Researcher: The target is a DUF4125 domain-containing protein from Eubacteriales, with this sequence: MEKKAVIEKIISIEWTMFDAVENISGRASCQDDYDTFRIMRKSQLEAWNAETLESYLNDLKTAQENGRNLLSEKYAFMMEYTSPDEFEQIRDRLPDITEDKKRLIEAIVPEHVKWLEQLAPEYPMLVGGGRPIHSSEDEKYDTSFETYLRGELSTYSIETLKKYRRFQEHLLEQGKNMNLDILKNMAREYGYASLEQAEERMSRN

The starting minibinder is: SKFKNNDIKRKIDFLWEKYYHLRLSVKEPPSSEQKKKFKEDYKKALKEVAEMTDDEKIIKEAEKFLKKMGKKYFGIEIN

A model of the two together, with the target as the first chain:
């Protein structure tokens, strides 16, 4: 399957899982929320290789077949760090995270944190306008990039985590920065010619 | 809902995504109409959280975060 087509299938399934909660809070946000969600997810997913994308698509399809909602689980896993007392009340309803998965997650996350730290001096508005970088900055409703990523990776299968980590190692060997690619993808979605143009726009007012 | 407090967290977190992306999507500084729209969205979001829970601590934490977003993305103070 073509990489673009795999990404569109991923976003479609993820939106279904995400939108299930929005039915509780009302309908006024459907189209604008979808547009934001799509750009957010597309920017990240386009930075992955095809192998990792296909494995993650399989994770989403398997979750649907088993009646699981990975988007709901992602936010639940984040609560371990932002609301630990509340997390303890729901942890028995979440899948266990094996020691092998924990090892992969703890290998992946620090490299992403370093990548984002490298970008902050050059793109202070694009990076500083986003989440706080480090989990030490977590608040109940203000989730750091580090904690958000741990929550997301906790929903991946071991096979997807292995492929993700292998791809990450390849990028590191090439001196590349996946977070830079994500920012470039996002700027392109909004019609900016460069990150410098997007950064300048974010710094006005 | 199976994850009620998680649903509140998801709603608040996504409002952050919307305003970051709104700021990036418009190629001019926020207008007075966009700032007014945010204040209306702020009140609506707090009302929705208050309908999901009676816990005053949860409502105050959501309010704190939404005020932070108003300052961060629109340069406004809400009291």
């Amino acid at each position: 399957m073509e990489k673009k087509a795999v990404i569109e299938k991923i976003i479609s399934i993820e939106w279904t899982m995400f939108d299930a909660v929005e039915n509780i809070s009302g309908r006024a946000s459907c189209q604008d929320d979808y547009d934001t969600f799509r750009i957010m997810r597309k920017s990240q997913l386009e930075a992955w290789n095809a192998e990792t994308l296909e494995s993650y698509l399989n994770d989403l399809k398997t979750a649907q077949e088993n009646g699981r909602n990975l988007l709901s689980e992602k936010y639940a896993f984040m609560m371990e760090y932002t609301s630990p007392d509340e997390f303890e009340q729901i942890r028995d309803r979440l899948p266990d995270i094996t020691e092998d998965k924990k090892r992969l997650i703890e290998a992946i996350v620090p490299e992403h944190v370093k990548w984002l730290e490298q970008l902050a001096p050059e793109y202070p508005m694009l990076v500083g306008g986003g989440r706080p970088i480090h989990s030490s900055e977590d608040e109940k409703y203000d989730t750091s990039f580090e904690t958000y990523l741990r929550g997301e990776l906790s929903t991946y299968s071991i096979e997807t985590l292995k492929k993700y980590r292998r791809f990450q190692e390849h990028l590191l060997e090439q001196g590349k920065n996946m977070n830079l690619d994500i920012l470039k993808n996002m700027a392109r979605e909004y019609g900016y010619a460069s990150l410098e143009q997007a950064e300048e726009r974010m710094s006005r007012n | 809902s199976k994850f009620k407090n998680n649903d509140i967290k998801r709603k608040i977190d996504f409002l952050w995504e919307k305003y970051y992306h709104l700021r990036l999507s418009v190629k001019e500084p926020p207008s007075s109409e966009q700032k007014k729209k945010f204040k209306e969205d702020y009140k609506k979001a707090l009302k929705e959280v208050a309908e999901m829970t009676d816990d005053e601590k949860i409502i105050k934490e959501a309010e704190k975060f939404l005020k932070k977003m108003g300052k961060k993305y629109f340069g406004i103070e809400i009291n």

Modeller: All structures and effects on binding here are computed, not measured, reflecting how a prediction model judges the interface.

Researcher: What does F3L do, in the binder's opening loop?

Modeller: F3 rests against target I90 and R93. With leucine the design ranks about the same, so the start remains the incumbent. L3 keeps R93 but loses I90, while binder K2 picks up target Q89. The aromatic ring appears dispensable here.

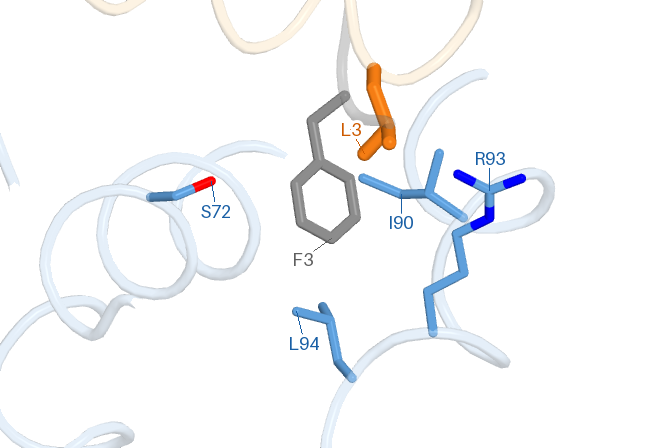
F3L near target I90 and R93, with the old side chain gray, the new one orange and target residues blue. The close-ups each come from a single predicted structure, whose polar contacts are dashed; the text follows the consensus of the predictions, so the two can differ.

Researcher: And R10A, in the binder's first helix?

Modeller: R10 lies against target F18, V21 and Y75. The alanine design ranks better and becomes the incumbent. A10 touches only Y75, while binder D7 gains a hydrogen bond to target S72 and binder K9 settles against target Y75. A long, charged side chain probably suits this largely hydrophobic patch poorly, and trimming it may let its neighbours fit more closely.

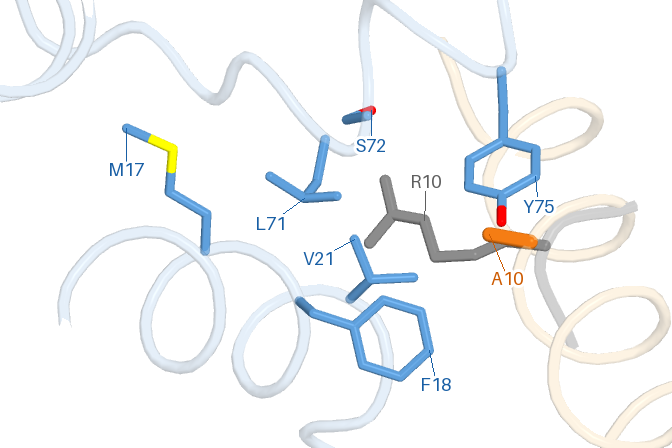
R10A beside target F18, V21, S72 and Y75.

Researcher: What about K9I, next door?

Modeller: K9 runs along target Y75, M78, M79 and Y141, and hydrogen bonds to T82, T143 and the backbone of K140. This design ranks worse, so lysine stays. Isoleucine retains only M79 and Y141, with none of those hydrogen bonds. The site seems to need both parts of lysine: a flexible carbon chain to pass the hydrophobic residues, and an amino group to reach the oxygens beyond.

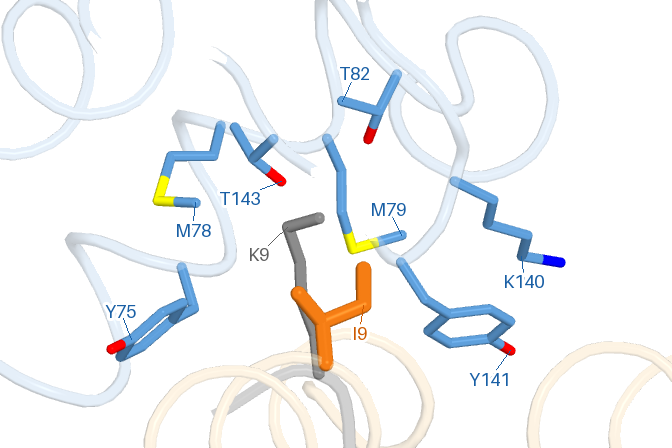
K9I among target M78, M79, T82, Y141 and T143.

Researcher: How does E17A fare, further along that helix?

Modeller: E17 contacts target M40 and forms a salt bridge with R131. The ranking is essentially unchanged, and the incumbent holds. Alanine only grazes target T36 and M40. The lost bridge may matter little because binder D13 also pairs with target R131.

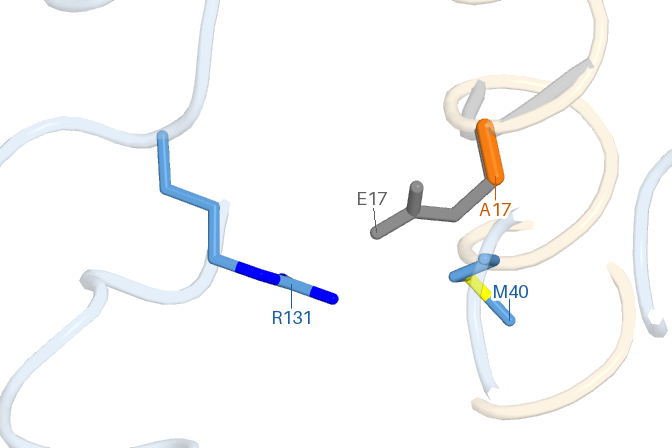
E17A with target M40 and R131.

Researcher: What happens with V26L, in the loop after the first helix?

Modeller: V26 makes a backbone hydrogen bond to target R201. Leucine ranks better, making R10A/V26L the incumbent. The backbone at this position now bonds to target Y192. Binder R23 and K27 gain hydrogen bonds to the backbones of target R204 and Y190, respectively, and binder E28 trades its backbone bond with target R201 for a salt bridge. The benefit probably comes from repositioning the loop, since the leucine side chain shows no packing against the target.

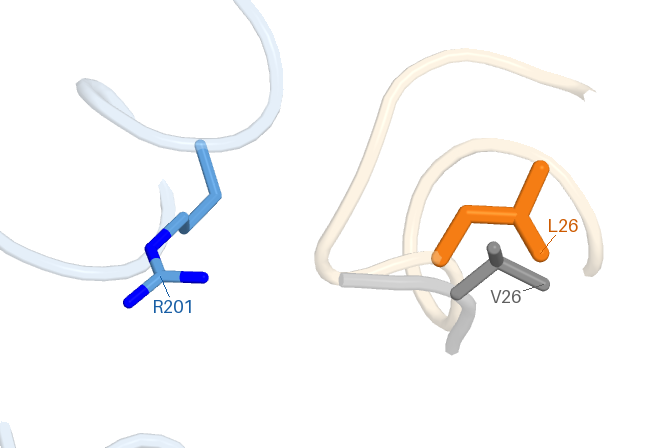
V26L next to target R201.

Researcher: And E48L, in the binder's second helix?

Modeller: E48 only brushes target R27. The mutation ranks worse and is dropped. Leucine makes glancing contact with target I24 and S25. Elsewhere some packing is gained, but salt bridges from binder E28 to target R201 and binder K68 to target E139 disappear, and binder R23 sits near the like-charged target R201. Those shifts, or an exposed hydrophobic side chain, could be responsible; the local contacts explain little.

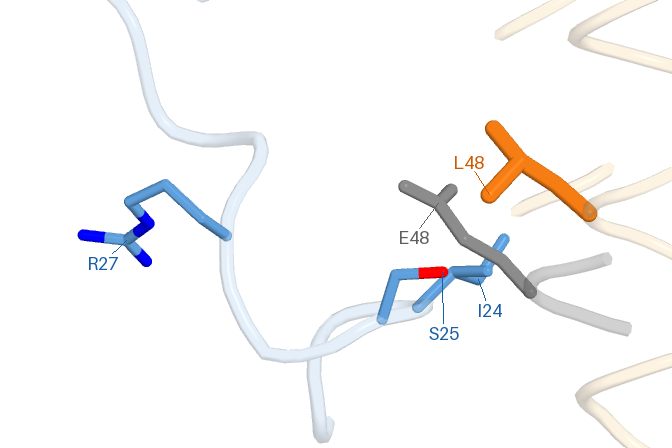
E48L near target I24, S25 and R27.

Researcher: What does L24Y do at the end of the first helix?

Modeller: L24 nestles among target M186, Y190, Y192 and M202, its backbone hydrogen bonded to Y192. Tyrosine ranks level with the incumbent and is not kept. It reaches target L126 and A198 but gives up Y190, and the binder's E28 loses its bridge to target R201. The pocket seems to accept a ring, with gains and losses cancelling.

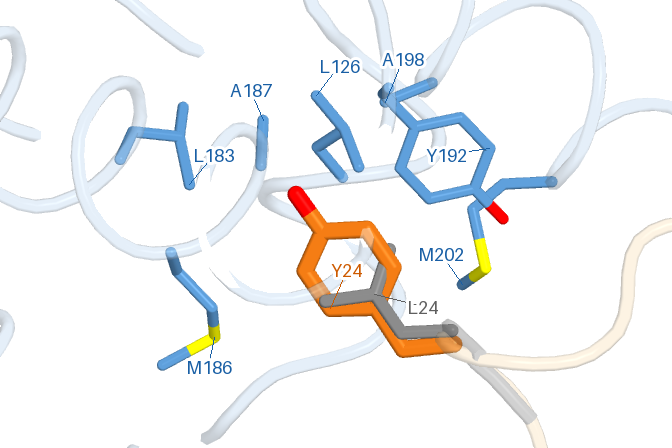
L24Y among target L126, M186, Y192, A198 and M202.

Researcher: How about F65A, in the binder's third helix?

Modeller: F65 leans on target Y141 and D142. This design ranks better, and the incumbent is now R10A/V26L/F65A. Alanine still touches Y141, while binder W16 leaves target G130 to contact D142 and hydrogen bond to the Y141 backbone. Binder D7 and D13 lose hydrogen bonds to target S72 and Y75. Removing the phenyl ring plausibly makes room for the tryptophan to engage this target loop, outweighing those losses.

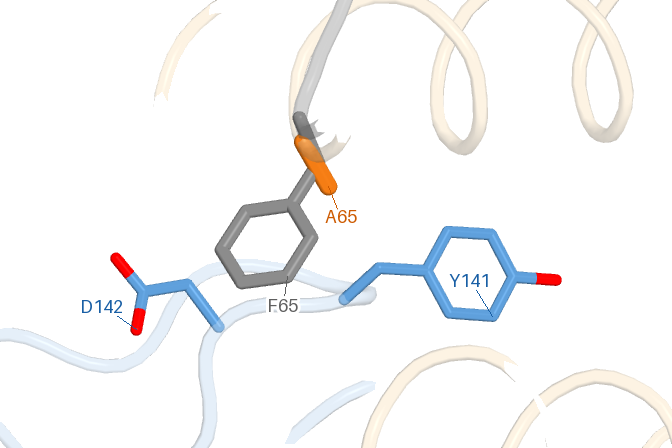
F65A beside target Y141 and D142.

Researcher: Back at binder position 17, what does E17V give?

Modeller: The glutamate still touches target M40 and pairs with R131. Valine leaves the ranking about where it is, so E17 stays. It preserves the M40 contact without the salt bridge. Together with the alanine result, this suggests that the charge here is optional.

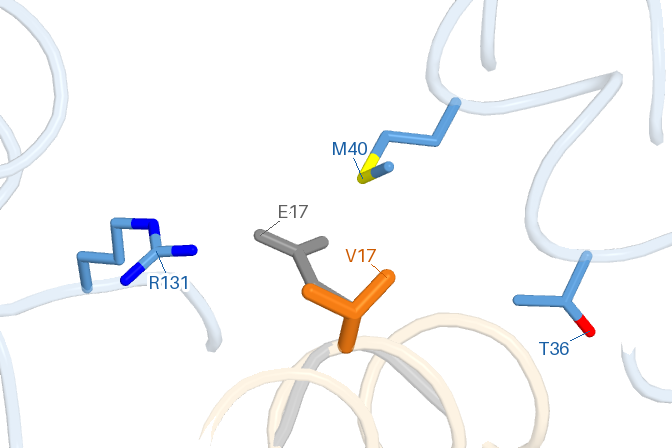
E17V near target T36, M40 and R131.

Researcher: And Y20E, one helical turn along?

Modeller: Y20 hydrogen bonds to the backbone of target L126 and lies across G129, G130, M186 and M202. The design ranks much the same and is not adopted. Glutamate keeps only G129, but the backbones of binder L26, K27 and E28 all gain hydrogen bonds to target R201. That rearrangement may offset the missing ring.

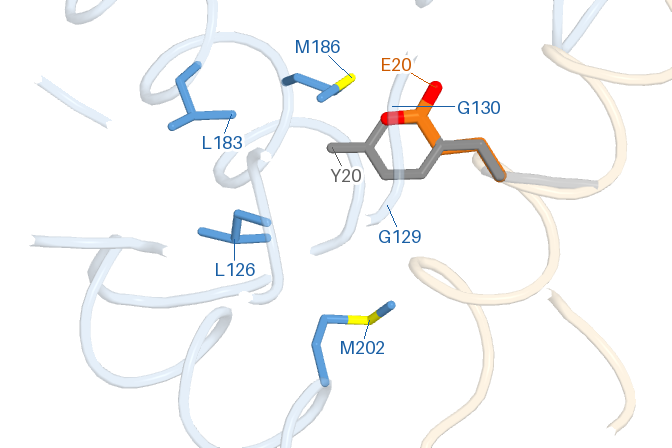
Y20E with target L126, G129, G130, M186 and M202.

Researcher: What comes of K27A, in the following loop?

Modeller: K27 sits close to target R201, another positive charge. There is no real change in rank, and the incumbent stands. Alanine removes that pairing, and its backbone hydrogen bonds to target R204. Any repulsion is presumably mild, perhaps because a loop lysine can turn toward water.

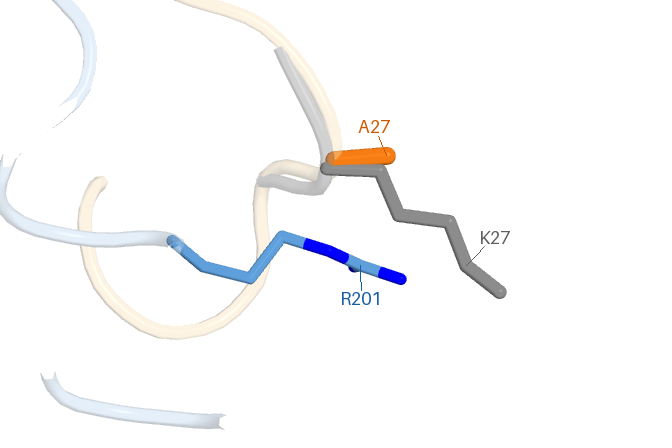
K27A next to target R201.

Researcher: What about F14W, in the middle of the first helix?

Modeller: F14 fits against target F18, D33, T36 and F37. Tryptophan ranks comparably, so phenylalanine remains. The larger ring keeps those partners and adds target M40, while binder H21 loses target I39. Either aromatic side chain seems to cover this patch adequately.

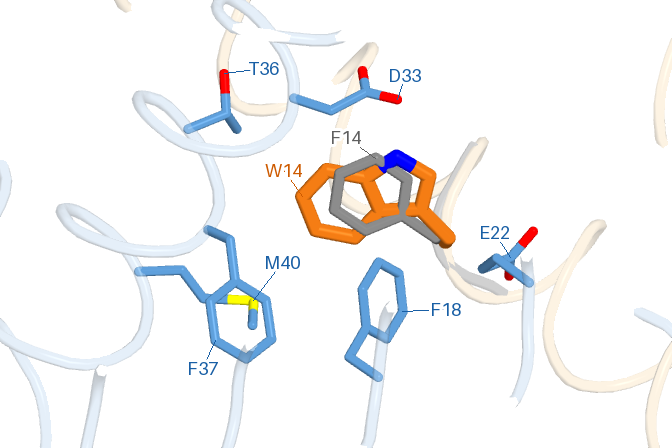
F14W among target F18, D33, T36, F37 and M40.

Researcher: And I12V, on the same helix?

Modeller: I12 touches target Y141. The two designs rank about equally, leaving the incumbent in place. Valine meets the same tyrosine, so isoleucine's extra carbon probably contributes little.

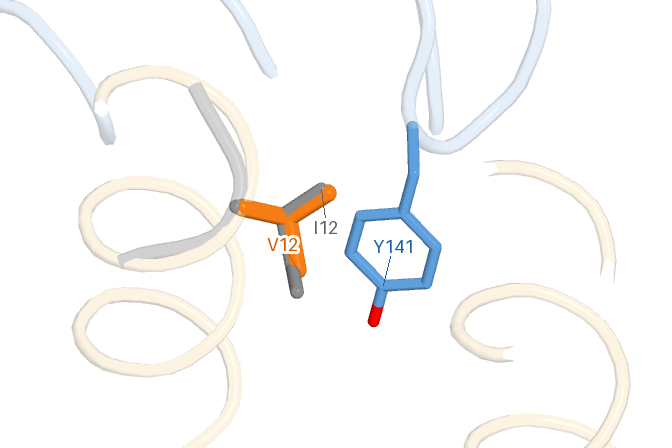
I12V beside target Y141.

Researcher: How does L24W compare?

Modeller: Leucine occupies the pocket lined by target M186, Y190, Y192 and M202. Tryptophan ranks about the same and is not carried forward. It keeps those contacts and extends to target L126, L183, A187 and A198, but binder Y20 loses its hold on target M186 and M202. The two binder rings may compete for one surface. As with tyrosine, added bulk brings no predicted advantage.

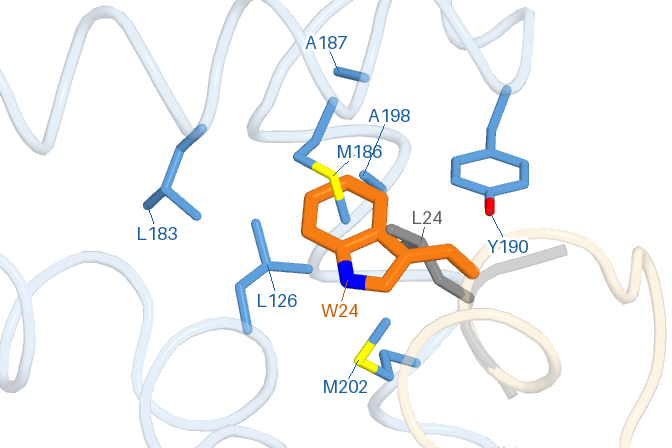
L24W among target L126, L183, M186, Y190 and M202.

Researcher: What does the loop mutation E28Q do?

Modeller: In the incumbent, E28 forms a salt bridge with target R204. Glutamine makes no appreciable difference to the ranking, so glutamate is retained. Q28 only skims target N205, and binder R23 and P29 also lose contact with R204. These links to the target's tail seem to count for little, as is common for exposed polar contacts.

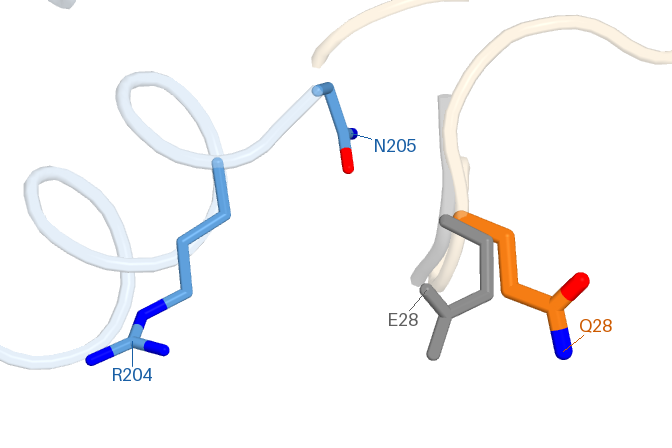
E28Q near target R204 and N205.

Researcher: And N5V, at the start of the first helix?

Modeller: N5 rests on target E86. The design ranks alongside the incumbent without replacing it. Valine keeps E86 and adds target M79 and I90. Those are suitable hydrophobic partners, but the contact may be too peripheral to matter.

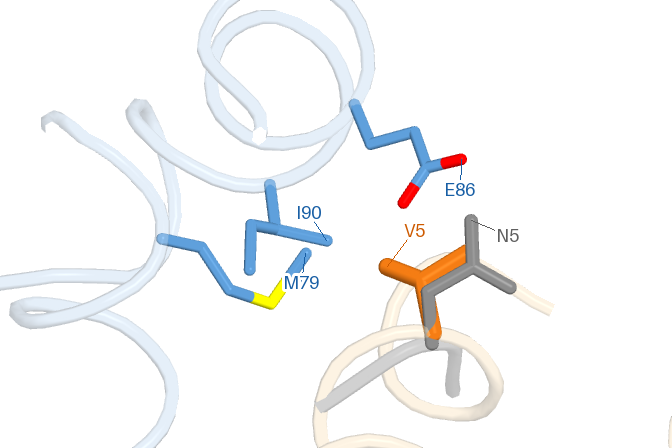
N5V with target M79, E86 and I90.

Researcher: What happens with K27R?

Modeller: This loop lysine is still near the positive target R201. Arginine ranks about even, and the incumbent is unchanged. It hydrogen bonds to target Y192 and the Y190 backbone and lies against Y192 and R201. However, the like charges remain close, and binder R23 and P29 lose target R204. With alanine also neutral, this position appears to have little side-chain preference.

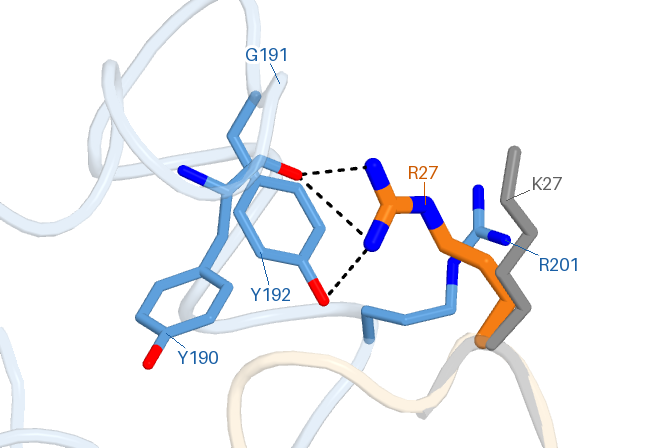
K27R beside target Y190, G191, Y192 and R201.

Researcher: Which design is best overall?

Modeller: R10A/V26L/F65A, which ranks far better than the start and has a confidently predicted interface. Its sequence is: SKFKNNDIKAKIDFLWEKYYHLRLSLKEPPSSEQKKKFKEDYKKALKEVAEMTDDEKIIKEAEKALKKMGKKYFGIEIN

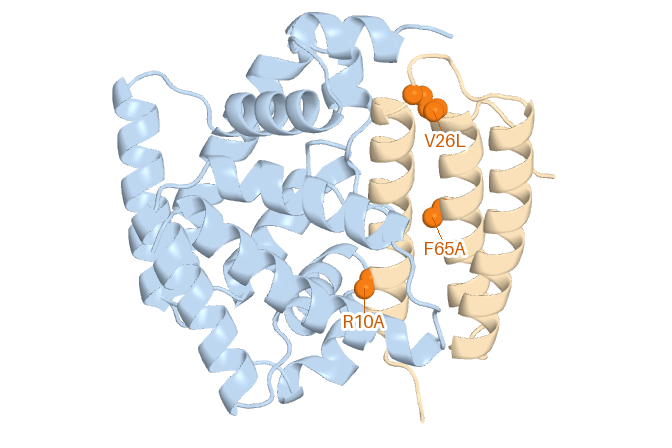
The whole final complex, with the target pale blue, the binder pale orange and the side chains of R10A/V26L/F65A as orange spheres.

Researcher: So what does this target want from a binder?

Modeller: The predictions favor an interface carried by the binder's first helix, with the third helix supporting it along target E139 to D142. The clearest requirement is binder K9, long enough to cross target M78 and M79 and donate hydrogen bonds to T82 and T143. Small side chains are favored at binder position 10, against target Y75, and position 65, where alanine seems to leave room for binder W16. Leucine is preferred to valine at binder position 26, probably for the loop shape it allows.

Binder position 14 accepts either aromatic residue tried, and position 24 takes leucine or a larger ring. Binder D13 pairs with target R131, binder H21 hydrogen bonds to target Y190, and binder K64 and K68 meet the target's acidic loop, although no mutation tests these directly.

The changes to avoid are a branched hydrophobic residue in place of binder K9 and leucine in place of binder E48. Binder positions 3, 5, 12, 17, 20, 27 and 28 tolerate the substitutions tried, and extra contacts alone are no reason to expect tighter binding.